# Redesigning an antibody Fv against an ABM domain-containing protein from Actinomycetota

Target sequence: MPIARVMTREGDPQELERQYRVVAGRMNEQPLADGLVAHIALKRPNGIQVINVWESLEQSQAAFERPEFQEALREAGMSPSEIQPEDVEVMNVRTG

Starting heavy (HC) and light (LC) chains, each numbered sequentially: VH: QVQLQQWGAGLLKPSETLSLTCGVYGESISRHFWSWVRQPPGKRLEWIGEINPNVDNLYHPSLKSRVTISLDMSKNQFSLNLTSVTAADTAVYFCARLVYGGSPHFDPWGQGTLVTVSS VL: DIQMTQSPSFVSASVGDRVTITCRASQGISNQLAWYQQKPGKAPKLVIYAADKLQSGVPSRFSGSGSGTEFTLTISSLQPEDFATYYCQHHTYTASFGQGTKLEIK

In silico complex, binder last:
């Protein structure tokens, strides 16, 4: 069952965008995680929102636990406790 | 091993547009961020900006109105355009790979291109 | 903007000497600092990143330390090829380089 993991972060958009660049840059050097269907990062007036669509919740959890991802969070100045994702069922994904 | 090679015209008159290209060899340009950095004669290195195919460009605020960094995925190249040049833009211009792991840093660098703007 | 200030601006030393170069950030930057070596007419070369991580292929006589606002680059026993200008660098919203420390033979 496809799942969307939605991470909404509020705060200074410039700083949150910097943190995103650190994590994205580090993870871009790695192979894509198994089961990742789509990655979307959105600018919002009061922060950022990241949406990852996964084939399964188990694959999403495994990706979060990867040492490389945990290290990227630390490099960005984030702690795992600052990431409070919302998991929602996916009705449809279409890409261009 | 990743290598960067850069090219473009090195002698300009005031008000012209500086245009440089950097070719990336040994990896896909999609794997990293890519930057232009310049060094005026006898002065410190000065970062110009960065590009990635999936993330917005970031430019030094003092140059933002005149600078464009562009990416050509099909040629595995990225480029620098700096408009309305003056003598203050005379410098050696380097392209560089921007690596975020550990701390954001530049490795490797292109060979450098001296750009001279006549007075 | 975060300003990077190096000291000293100039070091005169002999082969075999131990040399320490300091970089100060205008505000705390954790371990987010890199060091570069540049020889005349050449592009900079990465030596240290993340304050203390040695880049692959760089001799082990180079080491980095520091956190927060104060950082050092140490060369434990200078070799002839180490005479160059050294720059520290930080990147947050922009990248900032120190003004450089020129290391010359005595």

The structures and binding outcomes here are all predictions, with no affinity measurements behind them.

## Round 1: HC H32N/Y100D

HC H32, in CDR-H1, rests against target E29, while HC Y100, in CDR-H3, covers target R21, V22 and G25. The variant is predicted to bind far worse, with no reliable pose. Replacing two rings with small polar groups probably removes too much packing surface.

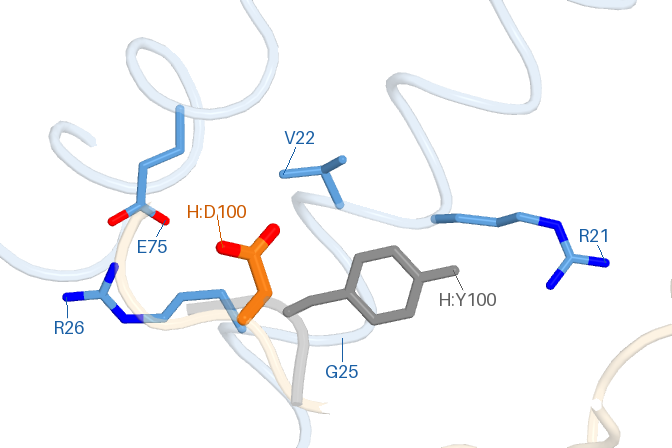
HC Y100D on the baseline pose near target R21, V22 and G25, with the old side chain gray, the new one orange and target residues blue. Throughout, dashed lines are the polar contacts of just the one model drawn; a bond that most other predictions lack is treated as absent in the text.

## Round 2: HC N52I/G101R, LC Y93F

HC N52 grazes target N28, and HC G101 skims target R26, E29 and E75. LC Y93, in CDR-L3, lies against target Q14 and R18 and hydrogen-bonds to E15. Computed binding goes down. The isoleucine packs against N28 and the arginine adds little, while the phenylalanine only brushes Q14 and E17. Losing the tyrosine's hydroxyl may have loosened its ring.

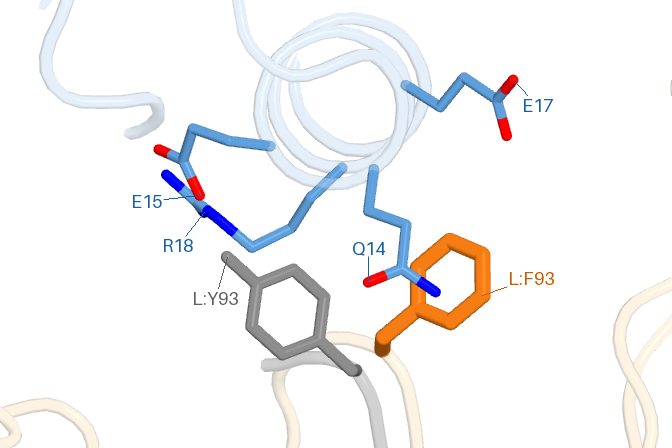
LC Y93F with target Q14, E15, E17 and R18.

## Round 3: HC N52R, LC Q32H

Both original residues are marginal: HC N52, in CDR-H2, just reaches target N28, and LC Q32, in CDR-L1, just reaches target E75. Computed binding falls sharply, and no dependable pose emerges. Arginine may be too long for the space beside the target helix, though the histidine could also be responsible.

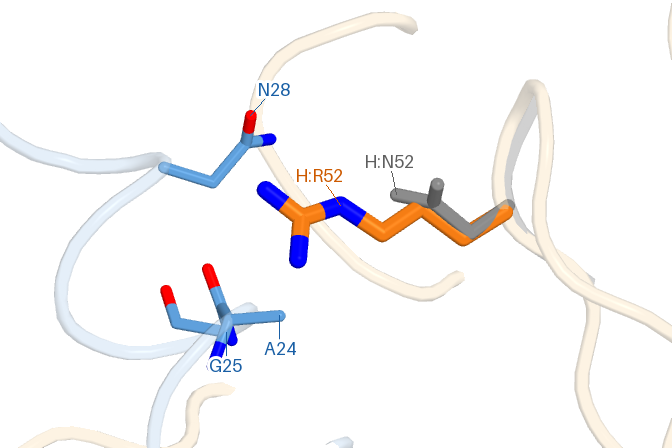
HC N52R on the baseline pose, beside target A24, G25 and N28.

## Round 4: HC E50L/D56Y, LC T92P

HC E50 forms a salt bridge with target R21. HC D56 forms another with target K43 and makes a backbone hydrogen bond to R21, though it sits near the like-charged target E17. LC T92 leans on target R18. This combination is predicted to bind much worse and cannot be placed reliably. Removing both carboxylates likely leaves R21 and K43 without charge partners, and proline may distort CDR-L3.

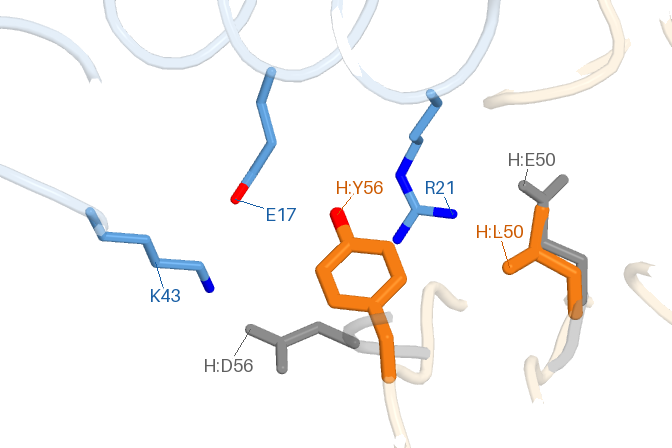
HC D56Y and E50L on the baseline pose, with target E17, R21 and K43.

## Round 5: HC F33L/G101A, LC T92L

HC F33 lies across target R21 and G25, HC G101 skims the surface around target R26, and LC T92 contacts target R18. Again computed binding drops steeply, without a trustworthy pose. Leucine may be a poor substitute for the flat ring at HC 33, but the three changes cannot be separated.

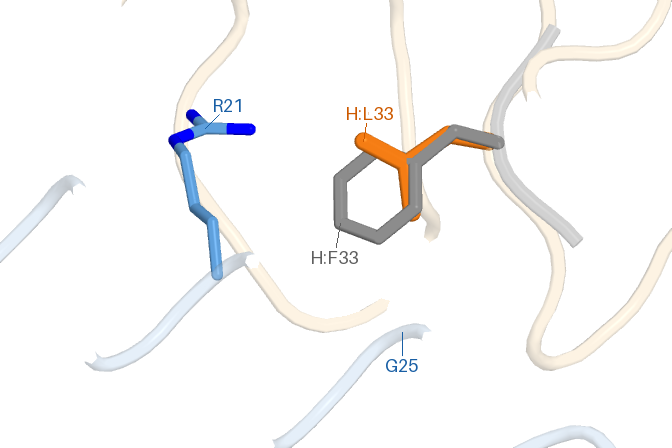
HC F33L on the baseline pose, with target R21 and G25.

## Round 6: HC Y100I, LC Y93D

These changes replace the tyrosines covering target R21, V22 and G25 (HC Y100) and target Q14, E15 and R18 (LC Y93). The pair is predicted to bind worse. Isoleucine contacts V22, G25 and R26 and makes a backbone hydrogen bond to E29, but misses R21. Aspartate scarcely reaches R18, which LC T92 also lets go. Neither smaller residue seems to replace a ring's coverage of the arginines.

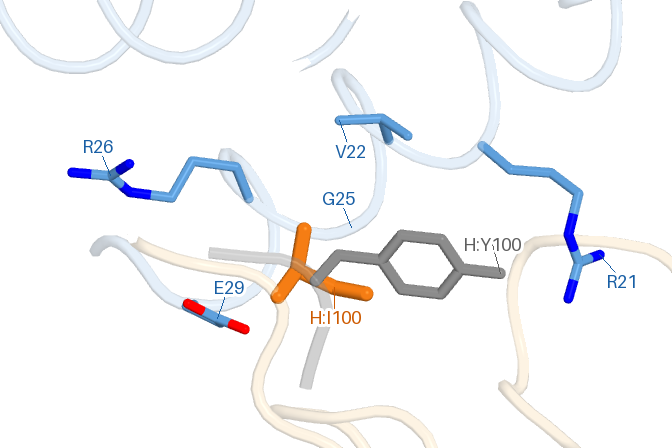
HC Y100I with target R21, V22, G25, R26 and E29.

## Round 7: HC N54G/G101K

HC N54 only brushes target N28, and HC G101 offers no side chain to nearby target R26, E29 and E75. Computed binding goes up, and this variant becomes the baseline. The new glycine makes no lasting contact, while the lysine packs against R26. Its hydrocarbon stem may supply useful surface, with neighboring glutamates tempering the like charges, although arginine made no such contact in round 2. Glycine could also help by relaxing the CDR-H2 turn.

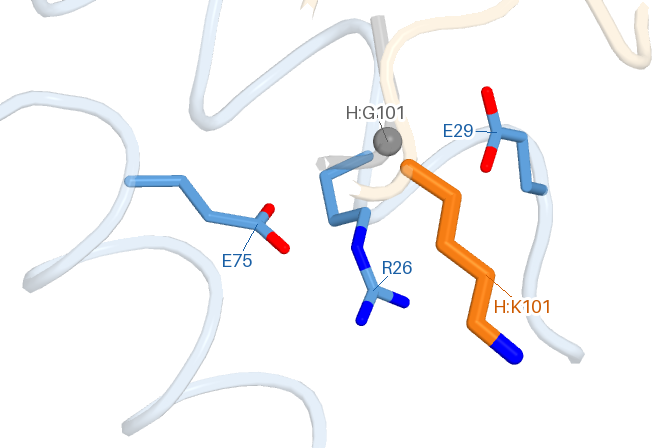
HC G101K with target R26, E29 and E75.

## Round 8: HC D56S/K101G, LC Y93F

In the new baseline, HC D56 pairs with target K43, HC K101 rests on target R26, and LC Y93 hydrogen-bonds to target E17. The variant is predicted to bind worse. Backbone hydrogen bonds from HC 56 and 101 are present, and the phenylalanine still covers target Q14 and R18. However, all three original side-chain interactions disappear, as does HC Y100's contact with target R21, and these losses probably add up.

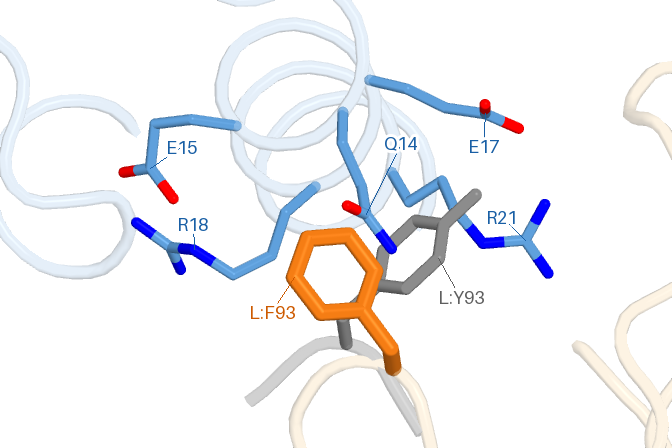
LC Y93F with target Q14, E15, E17, R18 and R21.

## Round 9: HC R31Y/V55F, LC T92Y

HC R31, in CDR-H1, hydrogen-bonds to the backbone of target N28 and E29. HC V55 touches target R21, and LC T92 touches target R18. With three new rings, the design is predicted to bind better, and all are carried forward. HC F55 spreads over target Y20, R21 and A24, LC Y92 both packs against and hydrogen-bonds to R18, and HC Y31 makes a backbone hydrogen bond to N28. HC D56 also gains a salt bridge to R21. Broader coverage of the helix plausibly explains the gain.

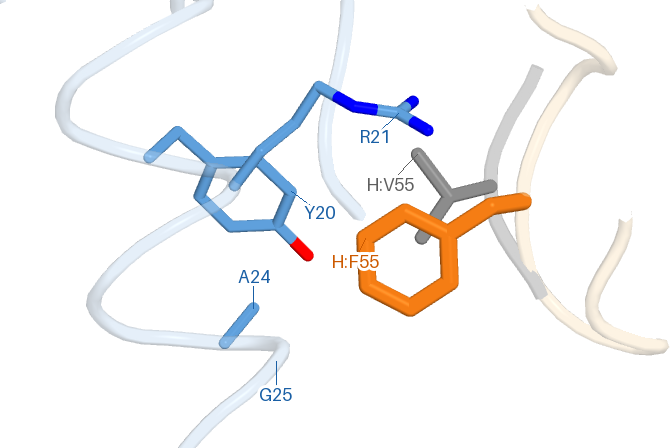
HC V55F with target Y20, R21, A24 and G25.

## Round 10: HC F55V/Y100W, LC Q32R

HC F55 covers target Y20, R21 and A24. HC Y100 now spans target R21, V22, G25 and R26, and LC Q32 hydrogen-bonds to the backbone of target E75. Computed binding goes down a long way, and the antibody shifts to a different pose. The valine lands near target F64, the tryptophan on S79, S81 and E82, and the arginine pairs with E82. The bulkier residues may not fit the original site, whose contacts are further thinned by losing HC F55.

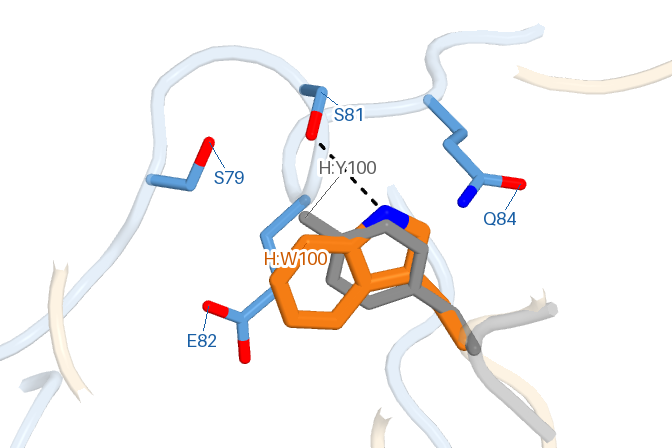
HC Y100W by target S79, S81, E82 and Q84, with the old binder laid onto the new pose.

## Round 11: HC Y31R/K101G, LC Y92T

These reversions affect HC Y31, whose backbone bonds to target N28, HC K101, on target R26, and LC Y92, on target R18. The result is predicted to bind far worse. The arginine regains contact with target E29, but the packing on R26 and the hydrogen bond to R18 vanish, along with LC Y93's bond to target E15. HC F55 remains, so it apparently cannot sustain the improvement alone.

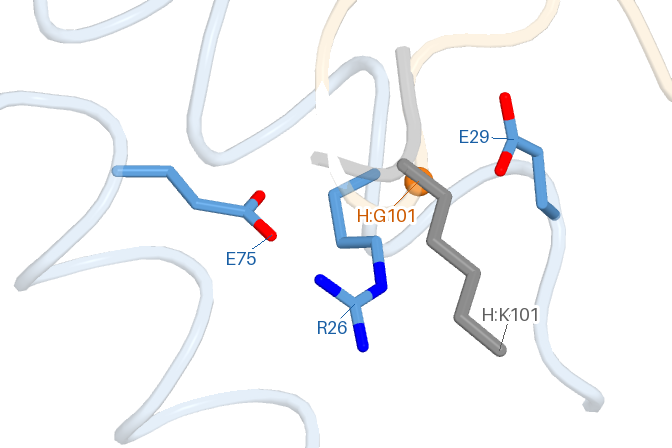
HC K101G with target R26, E29 and E75.

## Round 12: HC F33E/Y100H

HC F33 and HC Y100 both press against target R21, with the tyrosine extending over V22, G25 and R26. Computed binding suffers a large drop. The glutamate does form a salt bridge with R21, but HC E50 loses its own and HC L58 loses its contact there. Histidine keeps G25 and R26 while giving up R21 and V22. It looks as though one salt bridge has merely replaced another, at the cost of the packing around R21.

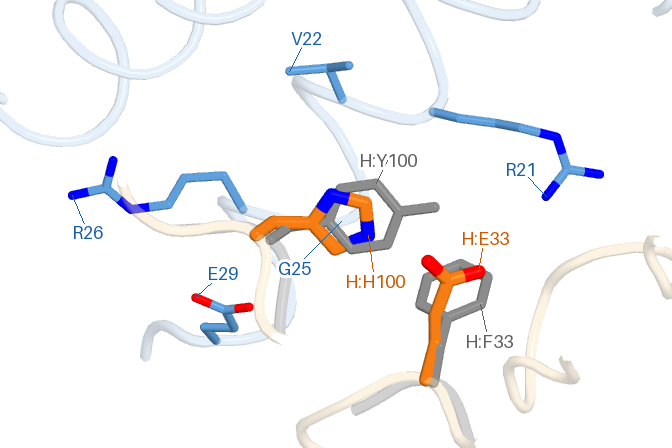
HC Y100H and F33E with target R21, V22, G25, R26 and E29.

## Round 13: HC S30K/G102D

HC S30 and HC G102 make backbone hydrogen bonds to target N28 and E75, respectively. Computed binding is essentially unchanged, and the baseline stays. Both bonds survive, even with the aspartate near the like-charged E75. Contacts made through the main chain probably leave these positions some freedom in side chain.

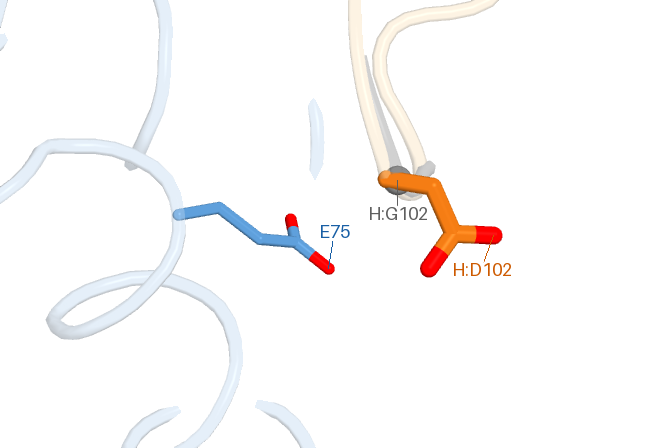
HC G102D with target E75.

## Round 14: HC F55V/K101G

This pair of reversions removes the HC F55 ring from target Y20, R21 and A24, and the HC K101 side chain from target R26. It is predicted to bind worse. Valine only grazes R21, glycine hardly engages the target, and HC Y100 also slips off R26. The lost packing likely outweighs small gains nearby, such as HC F33 returning to target G25.

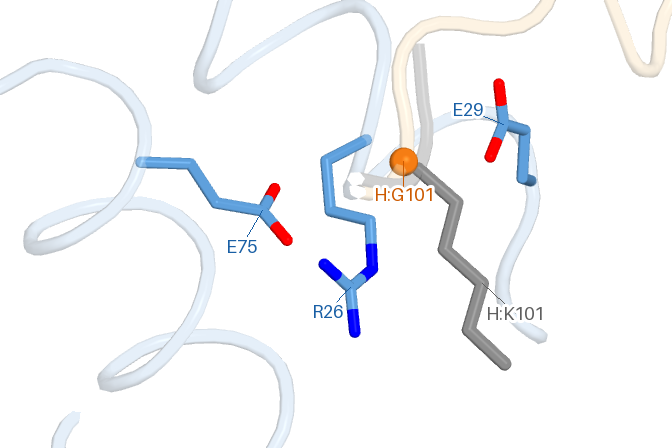
HC K101G beside target R26, E29 and E75.

## Round 15: HC Y100G, LC Y92L

HC Y100 covers the target helix from R21 to R26, and LC Y92 holds target R18 by packing and a hydrogen bond. Computed binding plunges, leaving no credible pose. Glycine would leave a gap at the center of the interface, and leucine has no group to hydrogen-bond with R18.

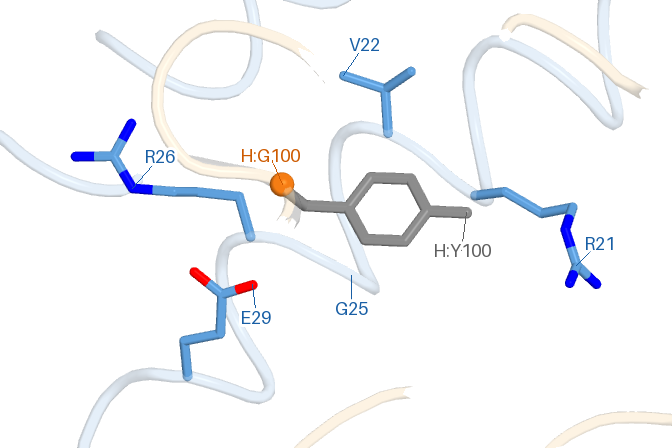
HC Y100G on the baseline pose, with target R21, V22, G25, R26 and E29.

## Round 16: HC V99D, LC Y92D

HC V99, in CDR-H3, lies just within reach of target E29, while LC Y92 sits on target R18. The double aspartate is predicted to bind far worse and finds no settled pose. Each new charge may face an acidic neighbor, target E29 for HC 99 and target E15 for LC 92, and the ring against R18 is gone.

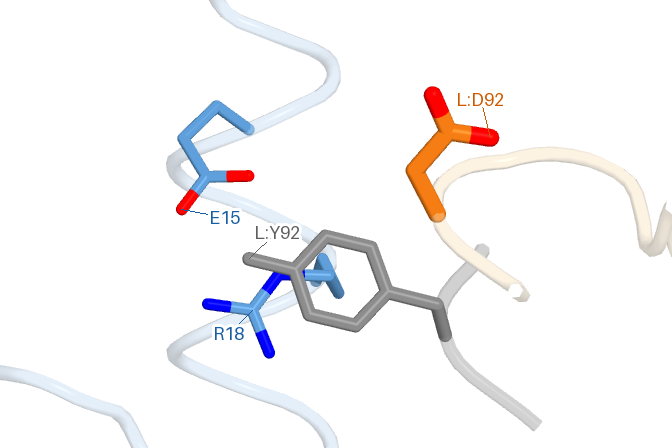
LC Y92D on the baseline pose, with target E15 and R18.

## Round 17: HC S30A/Y100K, LC Y93F

HC S30 bonds through its backbone to target N28, HC Y100 lies between target R21 and R26, and LC Y93 hydrogen-bonds to target E15. Computed binding goes down heavily, with no reliable placement. Lysine would put a positive charge between two arginines in place of a broad ring, and the missing LC hydroxyl may add to the cost.

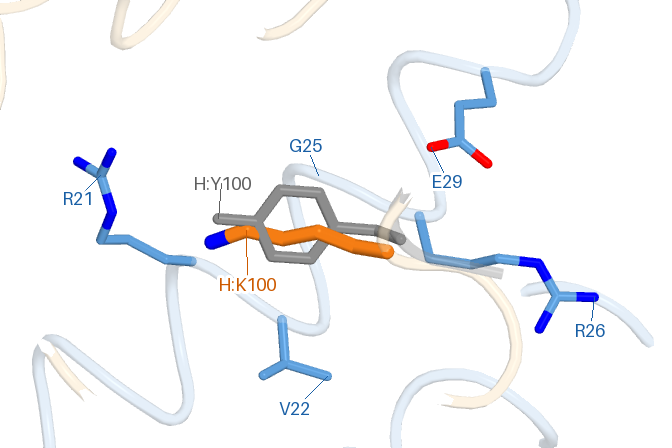
HC Y100K on the baseline pose, with target R21, V22, G25, R26 and E29.

## Round 18: HC N52S, LC S30D

HC N52 makes only glancing contact with target N28, and LC S30, in CDR-L1, has no persistent partner. This variant is predicted to bind better and becomes the baseline. The serine hydrogen-bonds to N28, suggesting that a short polar group fits where asparagine, isoleucine and arginine did less well. The aspartate just reaches target R18 and may add some electrostatic attraction. Meanwhile, LC Y93 switches its hydrogen bond from target E15 to E17, and HC F55 leaves target R21.

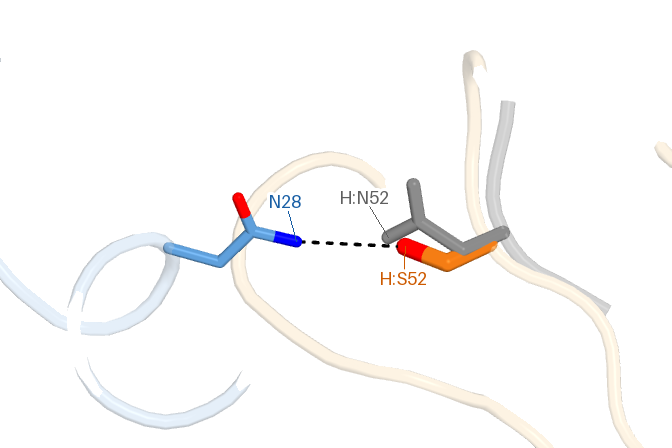
HC N52S with target N28.

## The final design

The best design is that of round 18, carrying HC R31Y/N52S/N54G/V55F/G101K and LC S30D/T92Y. It is predicted to bind far better than the start, and its interface is modelled with confidence.

Final sequences: VH: QVQLQQWGAGLLKPSETLSLTCGVYGESISYHFWSWVRQPPGKRLEWIGEISPGFDNLYHPSLKSRVTISLDMSKNQFSLNLTSVTAADTAVYFCARLVYKGSPHFDPWGQGTLVTVSS VL: DIQMTQSPSFVSASVGDRVTITCRASQGIDNQLAWYQQKPGKAPKLVIYAADKLQSGVPSRFSGSGSGTEFTLTISSLQPEDFATYYCQHHYYTASFGQGTKLEIK

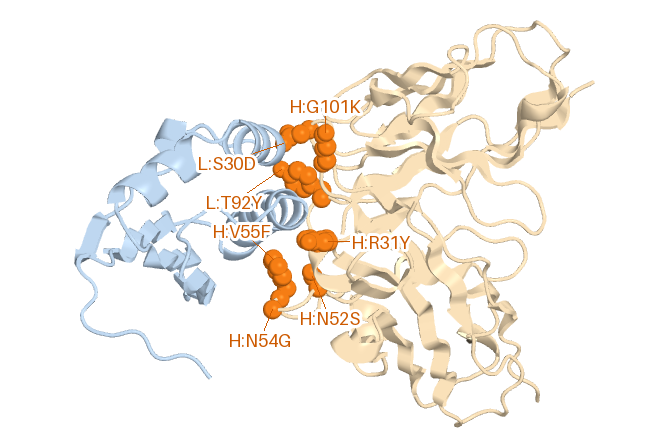
The final complex, with the target pale blue, the binder pale orange and the changed side chains as orange spheres.

## What this target wants from a binder

The predictions favor a binder that covers the target's helical face from Q14 to E29 with aromatic rings and meets its basic residues with well-placed acids. Because changes always came in groups, individual preferences remain inferences.

Target R21 is the hub, pairing with HC E50 and D56 and resting against HC L58, while HC D56 also reaches target K43. Rings suit the surface around the small target residues A24 and G25: phenylalanine at HC 33 and 55, and tyrosine at HC 100. Tyrosines at LC 92 and 93 combine packing with hydrogen bonds around target R18 and E17. The models also favor lysine at HC 101 against target R26, and serine at HC 52 for target N28. HC 30 and 102 appear more tolerant.

Avoid replacing HC Y100, since every variant that did so is predicted to bind worse. The predictions also argue against removing the CDR-H2 acids, dropping the LC Y93 hydroxyl, putting a bulky residue at HC 52, or trading an interface ring for a charge just because an arginine is nearby.